The target is the phage XkdN-like protein from Bacillus.

Target sequence: MTELQKKQFASLDDLFGVNTDERVRGEVKVQTIDGQYLVLPMKSVDADEEQKIRKTSTTKVPQKKGMPPLEQMNEAKYNALMIAAATDETRTNIDWKSPELQKKVGAPVPNPEFVVPKILSLGGIVKATQYIVELSGLGQDSMEDEIESVKN

Starting binder sequence: SSEAQRRELRETPAQLEGKYPKNVELLEELRASGADSERAREIARRLERLIQWHDRMIARLMRELQRDQ

The predicted pose of the binder on its target:
């Protein structure tokens, strides 16, 4: 205890002022299937949310007796679910699960994996998913820092 | 619009390929360090998933480009 006297100790009011739902936010410009461009407002996806999306998008394929099941990721499903989870509902009225969008695109159910690819181009979907992963601290830049931390 | 779609299909794999070698280098660096903690193994699994995702997206985009041939 030296220079920062009273202000070094938190109060209950300081804790109430903490934004516990703070997300990293950004925007990504993506191409639609008809060649136009949309700017999607994005928010970061928590590691727990990403894990759930990854698990939901992965199936286990039986193998020969005595071998563990092969895990196969449905990347199209993963990408669409990440885009839906990262769409910032505070800055847009887009709802990838909307019955109106489902009917517009002719999807069998109102699920992002059937709706997103009918609206966004493949290139747009890949660009958006990569952007979301980096925005969420789950990409390459985060890995460099984390590797350094475990080497020590 | 068809030209714009084809340009995006060509350019997106190149952008992904730029990140792929770096992720492989990072995984090799981590493994060469000898770190064997649970945290280090988790980081390696995350890198492997990123590498696999990039590889599969590049392959998917290249197949889509070929369909327009």

All structures and binding effects described here are predictions, obtained by evaluating modelled interfaces rather than by measurement.

## Mutant 1

According to the prediction, E8Y/R39E/I43L/L61F binds far worse than the starting design, which remains the working design. In the binder's second helix, R39 forms a salt bridge with target E146, and glutamate removes it by reversing the charge. L43 trades target V150 for M143 and I147, while the bulkier Y8 and F61 both lie against target G123. The lost charge pair is a plausible cost, but it is not tested alone.

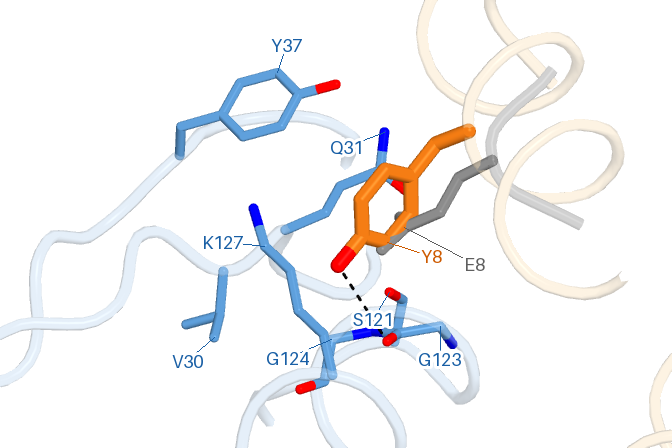
E8Y near target Q31, G123 and G124, with the old side chain gray, the new one orange and target residues blue. The close-ups each come from a single predicted structure, whose polar contacts are dashed; only those that persist from model to model count as bonds in the text.

## Mutant 2

Given A4R/K19M/K22N, the mutant is expected to fall far short of the working design in binding. No reliable placement on the target emerges, so the new contacts are unknown. Before mutation, these first-helix residues supply a backbone hydrogen bond to target Q31 (A4), contact with target Q130 (K19) and a salt bridge to target E144 (K22), which neutral asparagine cannot reproduce.

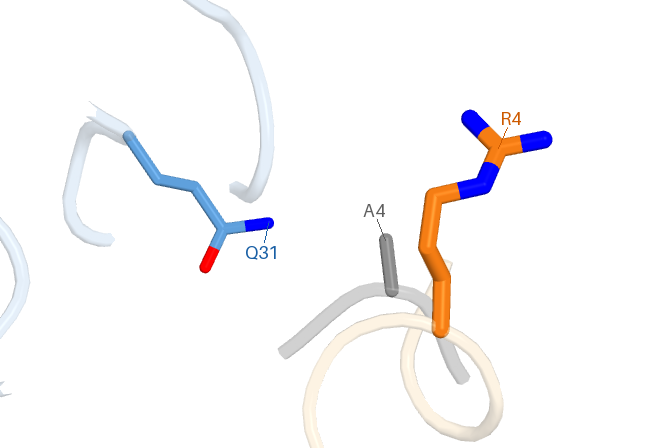
A4R near target Q31, with the mutant laid onto the earlier design's pose.

## Mutant 3

The predicted binding call for A35M/R56E/R60F is a large loss. Binder R56 pairs with target E75, whereas E56 turns to target R54 and M73. F60 keeps target L122 and adds E75 and A76, and M35, in the binder's loop, finds no stable partner. The first helix loses its contacts with target Q31, V126 and Q130 at positions 4, 16 and 19, suggesting that the new interactions come with a less favorable seating.

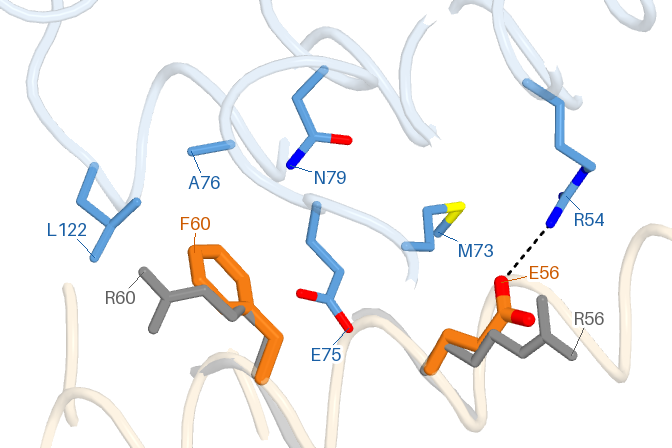
R60F and R56E near target R54, M73, E75 and L122, with the old binder laid onto the new pose.

## Mutant 4

Q5V/K19D/R56S is predicted to bind worse than the working design. V5 rests against target Q31 but lacks the amide with which Q5 bonds to the backbone of target I33. D19 hydrogen-bonds to target Q130, yet brings a negative charge near target E134. S56 replaces the salt bridge to target E75 with a hydrogen bond. Poorer charge matching may contribute to the decline.

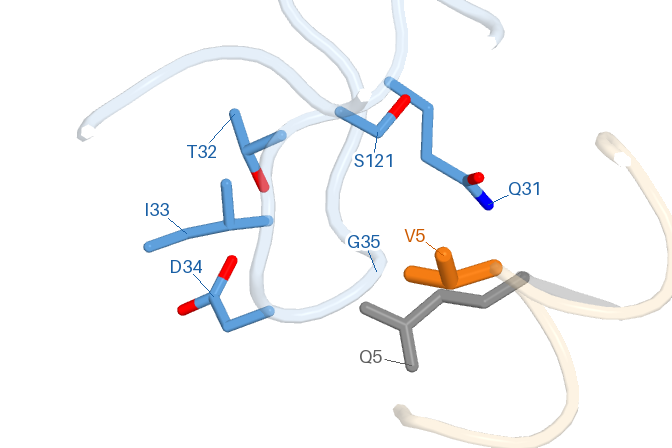
Q5V beside target Q31, I33 and G35.

## Mutant 5

With A4G/N23Y/R39Q/R49F, the mutant is expected to surpass the working design in binding, and all four mutations are carried forward. Binder R49 sits beside the like-charged target R54. Phenylalanine removes that repulsion and lies against target R54, M73 and Y78, while binder E42 now forms a salt bridge with R54 and a hydrogen bond with target Q51.

In the first helix, N23 only grazes target Q140, whereas Y23 bonds to its backbone and reaches target M143. These additions seem to outweigh the loss of the backbone bond to target Q31 at position 4 and of the bridge to target E146 at position 39, although no mutation can be credited individually.

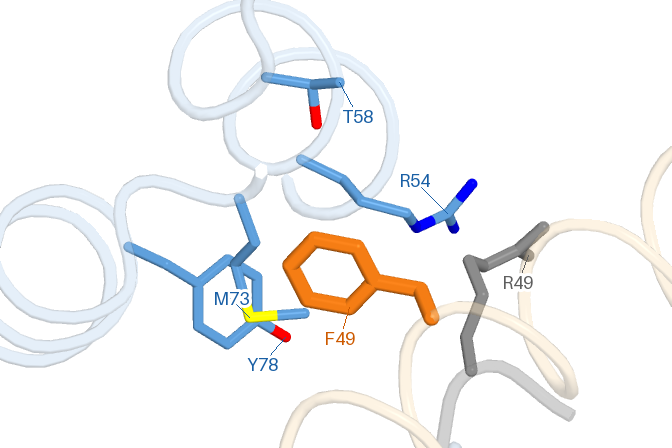
R49F among target R54, T58, M73 and Y78.

## Mutant 6

The computed binding call for Q5V/I43L/L47I/F49R is a loss against the new working design. Restoring arginine at binder position 49 renews the repulsion with target R54 and gives up target M73 and Y78. Binder E42 also loses target Q51 and R54, supporting the idea that position 49 influences this neighboring pairing. Elsewhere, L43 lets go of target V150, I47 retains target M143, and V5 only skims the target near Q31.

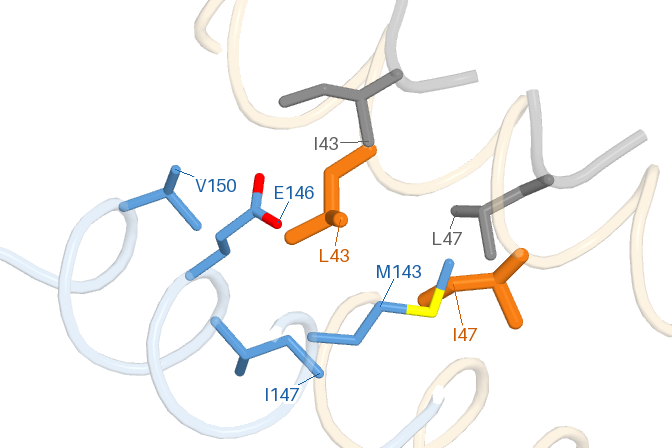
I43L and L47I facing target M143, E146, I147 and V150.

## Mutant 7

According to the prediction, E8Q/T12S/L26N/R46K binds about as well as the working design and is not adopted. K46 preserves the positive charge, the salt bridge to target E146 and the contact with target M143. N26 loses target Q140 but keeps E144 and I147. Binder positions 8 and 12 already make only faint contact, which may explain their tolerance of these conservative changes.

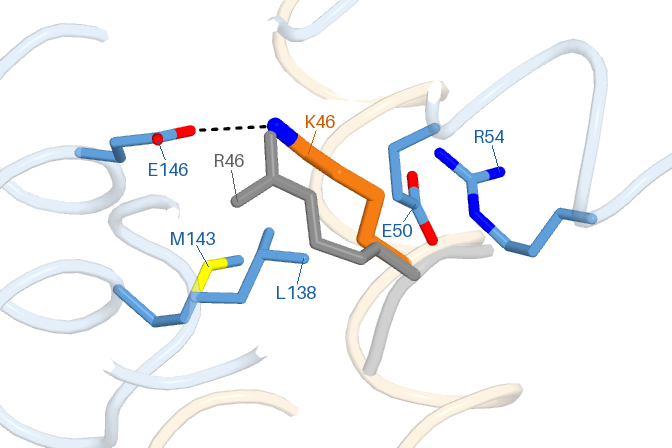
R46K near target R54, L138, M143 and E146.

## Mutant 8

Given K22R/Y23W/L26Q, binding is expected to fall short of the working design's. R22 keeps the salt bridge to target E144. The larger W23 reaches target V133 and the backbone of L138 but leaves M143, while Q26 takes over the bond to the backbone of target Q140. Across the interface, binder W53 loses close contact with target N79 and V126, so the extra bulk may disturb the overall fit.

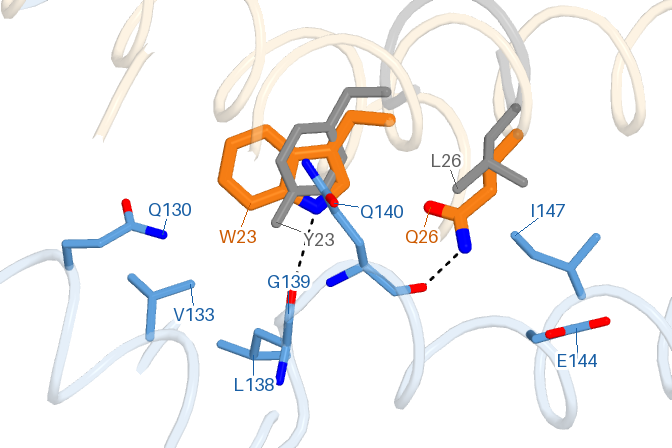
Y23W and L26Q near target V133, L138, Q140 and I147.

## Mutant 9

For L16I/K22L/R46Q, the predicted binding call is a large loss. Two salt bridges disappear, from binder K22 to target E144 and from binder R46 to target E146. Q46 hydrogen-bonds to target R54 instead, but binder E42 loses target Q51, and I16 withdraws to the edge of target Q130. The target's acidic helix face appears to prefer positively charged partners.

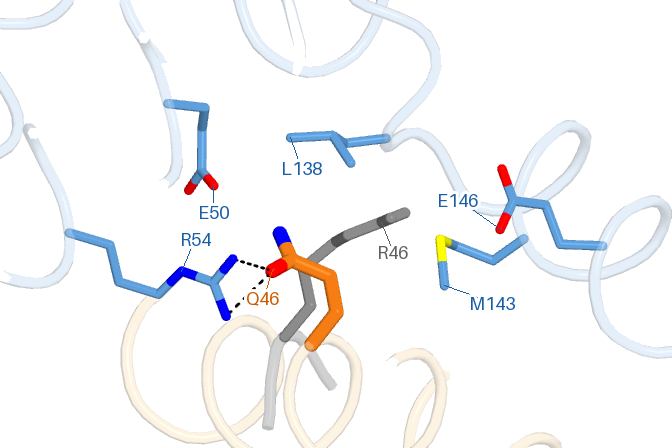
R46Q near target R54, L138, M143 and E146.

## Mutant 10

The prediction has L16M/L47E/L61I binding far worse than the working design, with no dependable bound arrangement. The original leucines meet target Q130 (L16), M143 (L47), and L122 and V126 (L61). Glutamate at binder position 47 would put a charge against nonpolar methionine, a likely penalty, although the other mutations may contribute.

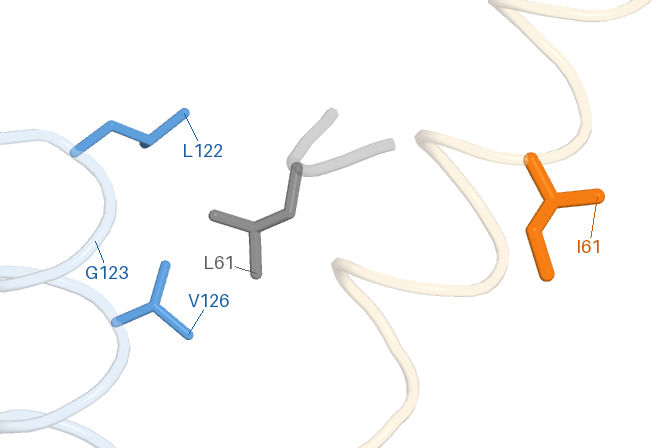
L61I near target L122, G123 and V126, with the mutant laid onto the earlier design's pose.

## Mutant 11

Carrying E8R/R46I/R60Y, the mutant is expected to bind far less well than the working design. Its position on the target is uncertain, so only the former contacts offer clues. Isoleucine cannot maintain binder R46's salt bridge to target E146. Tyrosine replaces the flexible R60 against target L122, and R8 could bring a positive charge near target K127.

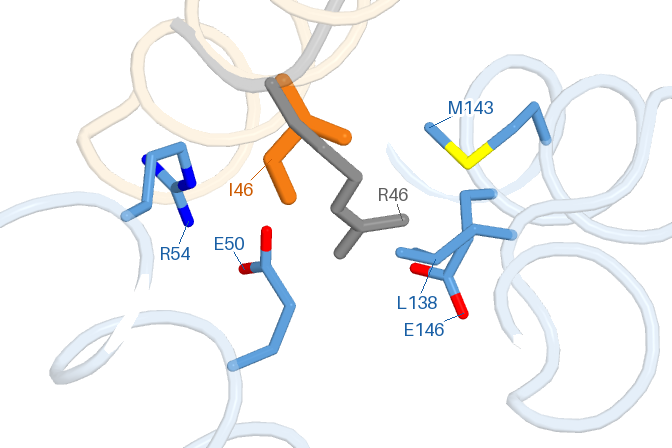
R46I near target R54, M143 and E146.

## Mutant 12

The modelled binding call for I43W/F49I/L50S is a large loss. I49 keeps target M73 but loses the ring's contacts with R54 and Y78, and S50 retreats from target V133 and L138. W43 fits against target M143, E146 and I147, yet binder L30 and A40 lose target I147 and V150, respectively. Tryptophan may be large enough to wedge this end of the interface apart.

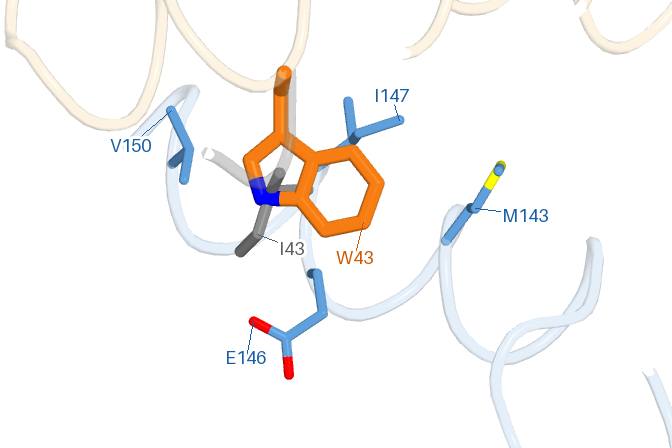
I43W facing target M143, E146, I147 and V150.

## Mutant 13

According to the prediction, R45Y/Q52F/W53T/L61I binds far worse than the working design, and no trustworthy complex is obtained. Binder W53 normally spans target M73, Y78, V126, T129 and Q130 and hydrogen-bonds to N79, a surface too broad for threonine. This is the likeliest cause, but the neighbors of target R54 (R45), M73 (Q52) and L122 (L61) change too.

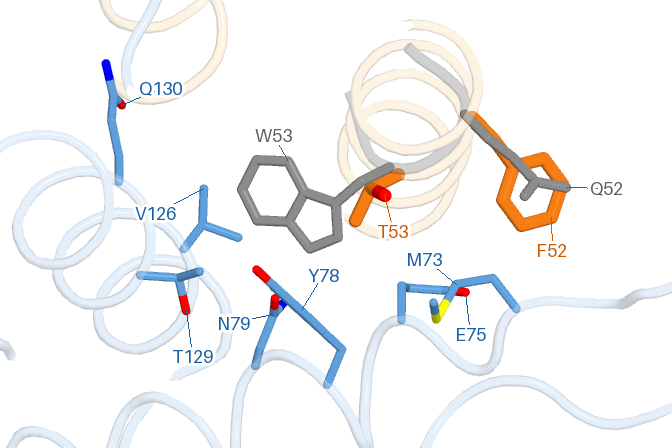
W53T and Q52F near target M73, Y78, N79, V126 and Q130.

## Mutant 14

Given E8D/A35R/R45V/F49Y, the mutant is expected to roughly equal the working design in binding, and it is not kept. Y49 preserves the aromatic contacts with target R54, M73 and Y78, and V45 remains marginal. D8 gains a salt bridge to target K127, and R35 bonds to the backbone of target K151. Binder A40 loses target V150 and binder E42 loses target Q51, perhaps cancelling those additions.

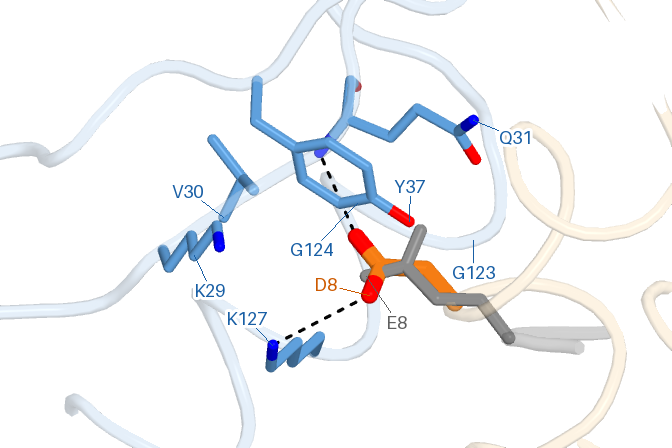
E8D near target Q31, G123, G124 and K127.

## Mutant 15

The predicted binding call for K19H/I43L/W53V is a large loss. V53 retains target M73 and Y78 but gives up N79, V126, T129 and Q130, and binder M57 loses target E75. H19 exchanges a salt bridge to target E134 for hydrogen bonds to Q130 and E134, while L43 shifts from target V150 to M143. The result again suggests that the indole at position 53 is hard to replace.

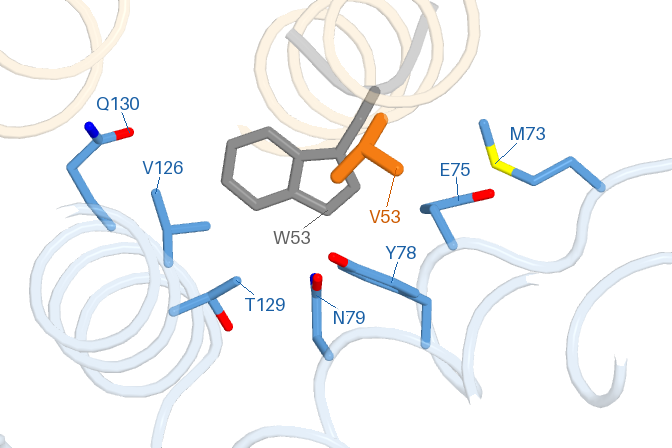
W53V near target M73, Y78, N79, V126, T129 and Q130.

## Mutant 16

Q5V/W53R/R56A is predicted to bind far worse than the working design. R53 keeps the hydrogen bond to target N79 but not the contacts with V126, T129 and Q130, so that bond apparently cannot stand in for the broad ring. A56 also forfeits the salt bridge to target E75. V5 meets target Q31 through a backbone hydrogen bond.

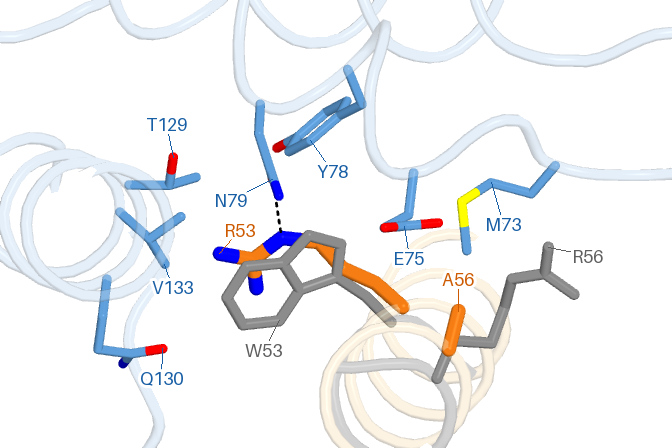
W53R and R56A near target M73, E75, Y78 and N79.

## Mutant 17

With Q39E/F49R/L50P/R56S, binding is expected to fall far below the working design's, and the mutant cannot be placed reliably. Proline probably disrupts the binder's second helix just before W53. In addition, R49 would face target R54 again, E39 could repel target E146, and S56 cannot form the salt bridge to target E75.

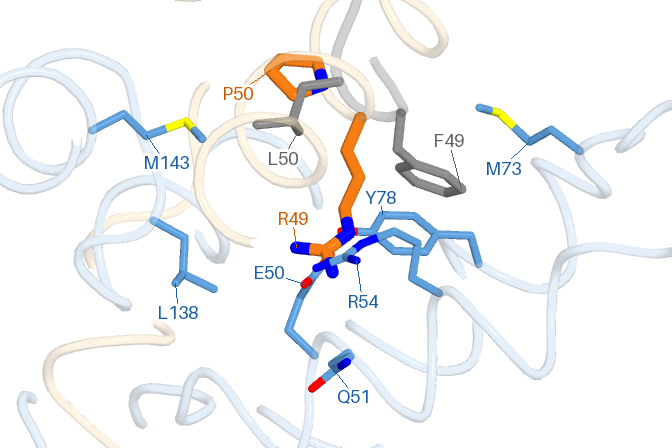
F49R and L50P near target R54, M73, Y78 and M143, with the mutant laid onto the earlier design's pose.

## Mutant 18

The computed binding call for Q15S/K19N/I43L is a gain, and all three mutations are retained. S15 hydrogen-bonds to target Q130, which Q15 only brushes. N19 gives up the salt bridge to target E134 and keeps only light contacts. L43 exchanges target V150 for M143 while holding E146 and I147. The new bond and repacking may help, but I43L also occurs in three poorer mutants, so the gain belongs to the combination.

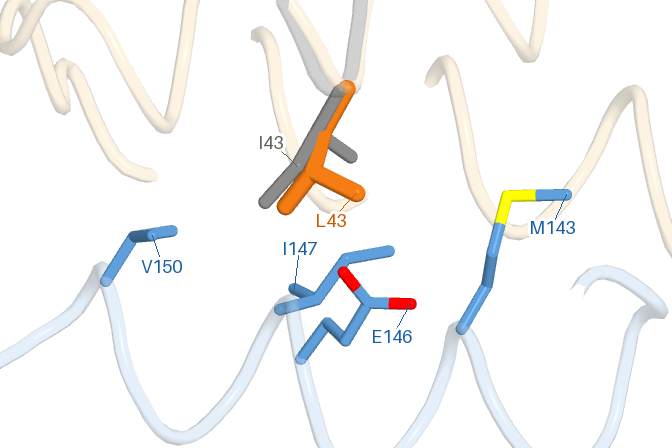
I43L facing target M143, E146, I147 and V150.

## The resulting design

Mutant 18 is the best design overall. It differs from the start by A4G/Q15S/K19N/N23Y/R39Q/I43L/R49F and is predicted to bind better, with a confidently modelled interface.

Final binder sequence: SSEGQRRELRETPASLEGNYPKYVELLEELRASGADSEQARELARRLEFLIQWHDRMIARLMRELQRDQ

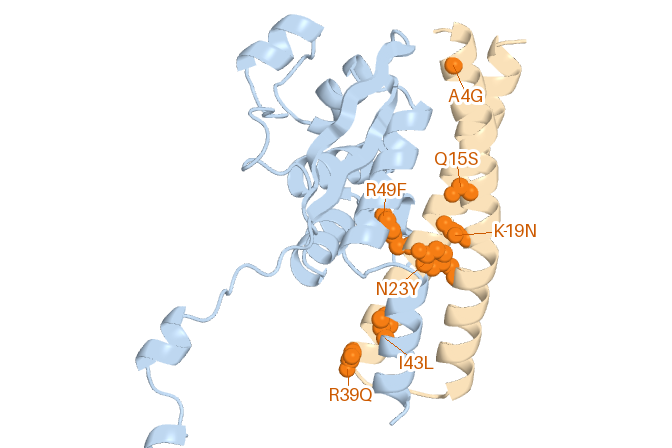
The whole final complex, with the target pale blue, the binder pale orange and side chains that differ from the start as orange spheres.

## What the target wants

Because every mutant combines mutations, single-position preferences are inferences. The predictions favor tryptophan at binder position 53, spanning target Y78, N79, V126 and Q130, and phenylalanine or tyrosine at 49, against target R54, M73 and Y78. They favor a positive charge at binder 46 for target E146, arginine at 56 for target E75, and room for binder E42 to pair with target R54.

Along the target helix bearing M143, I147 and V150, the preferred binder residues are tyrosine at 23, leucine or isoleucine at 43 and leucine at 47. Binder L61 suits target L122 and V126, and serine at 15 offers a hydrogen bond to target Q130.

The predictions discourage replacing W53, removing the positive charge at 46 or 56, and placing arginine at 49 opposite target R54. Glutamate at 39 or 47, tryptophan at 43 and proline within the second helix are also best avoided, as each appears only in mutants expected to bind far worse.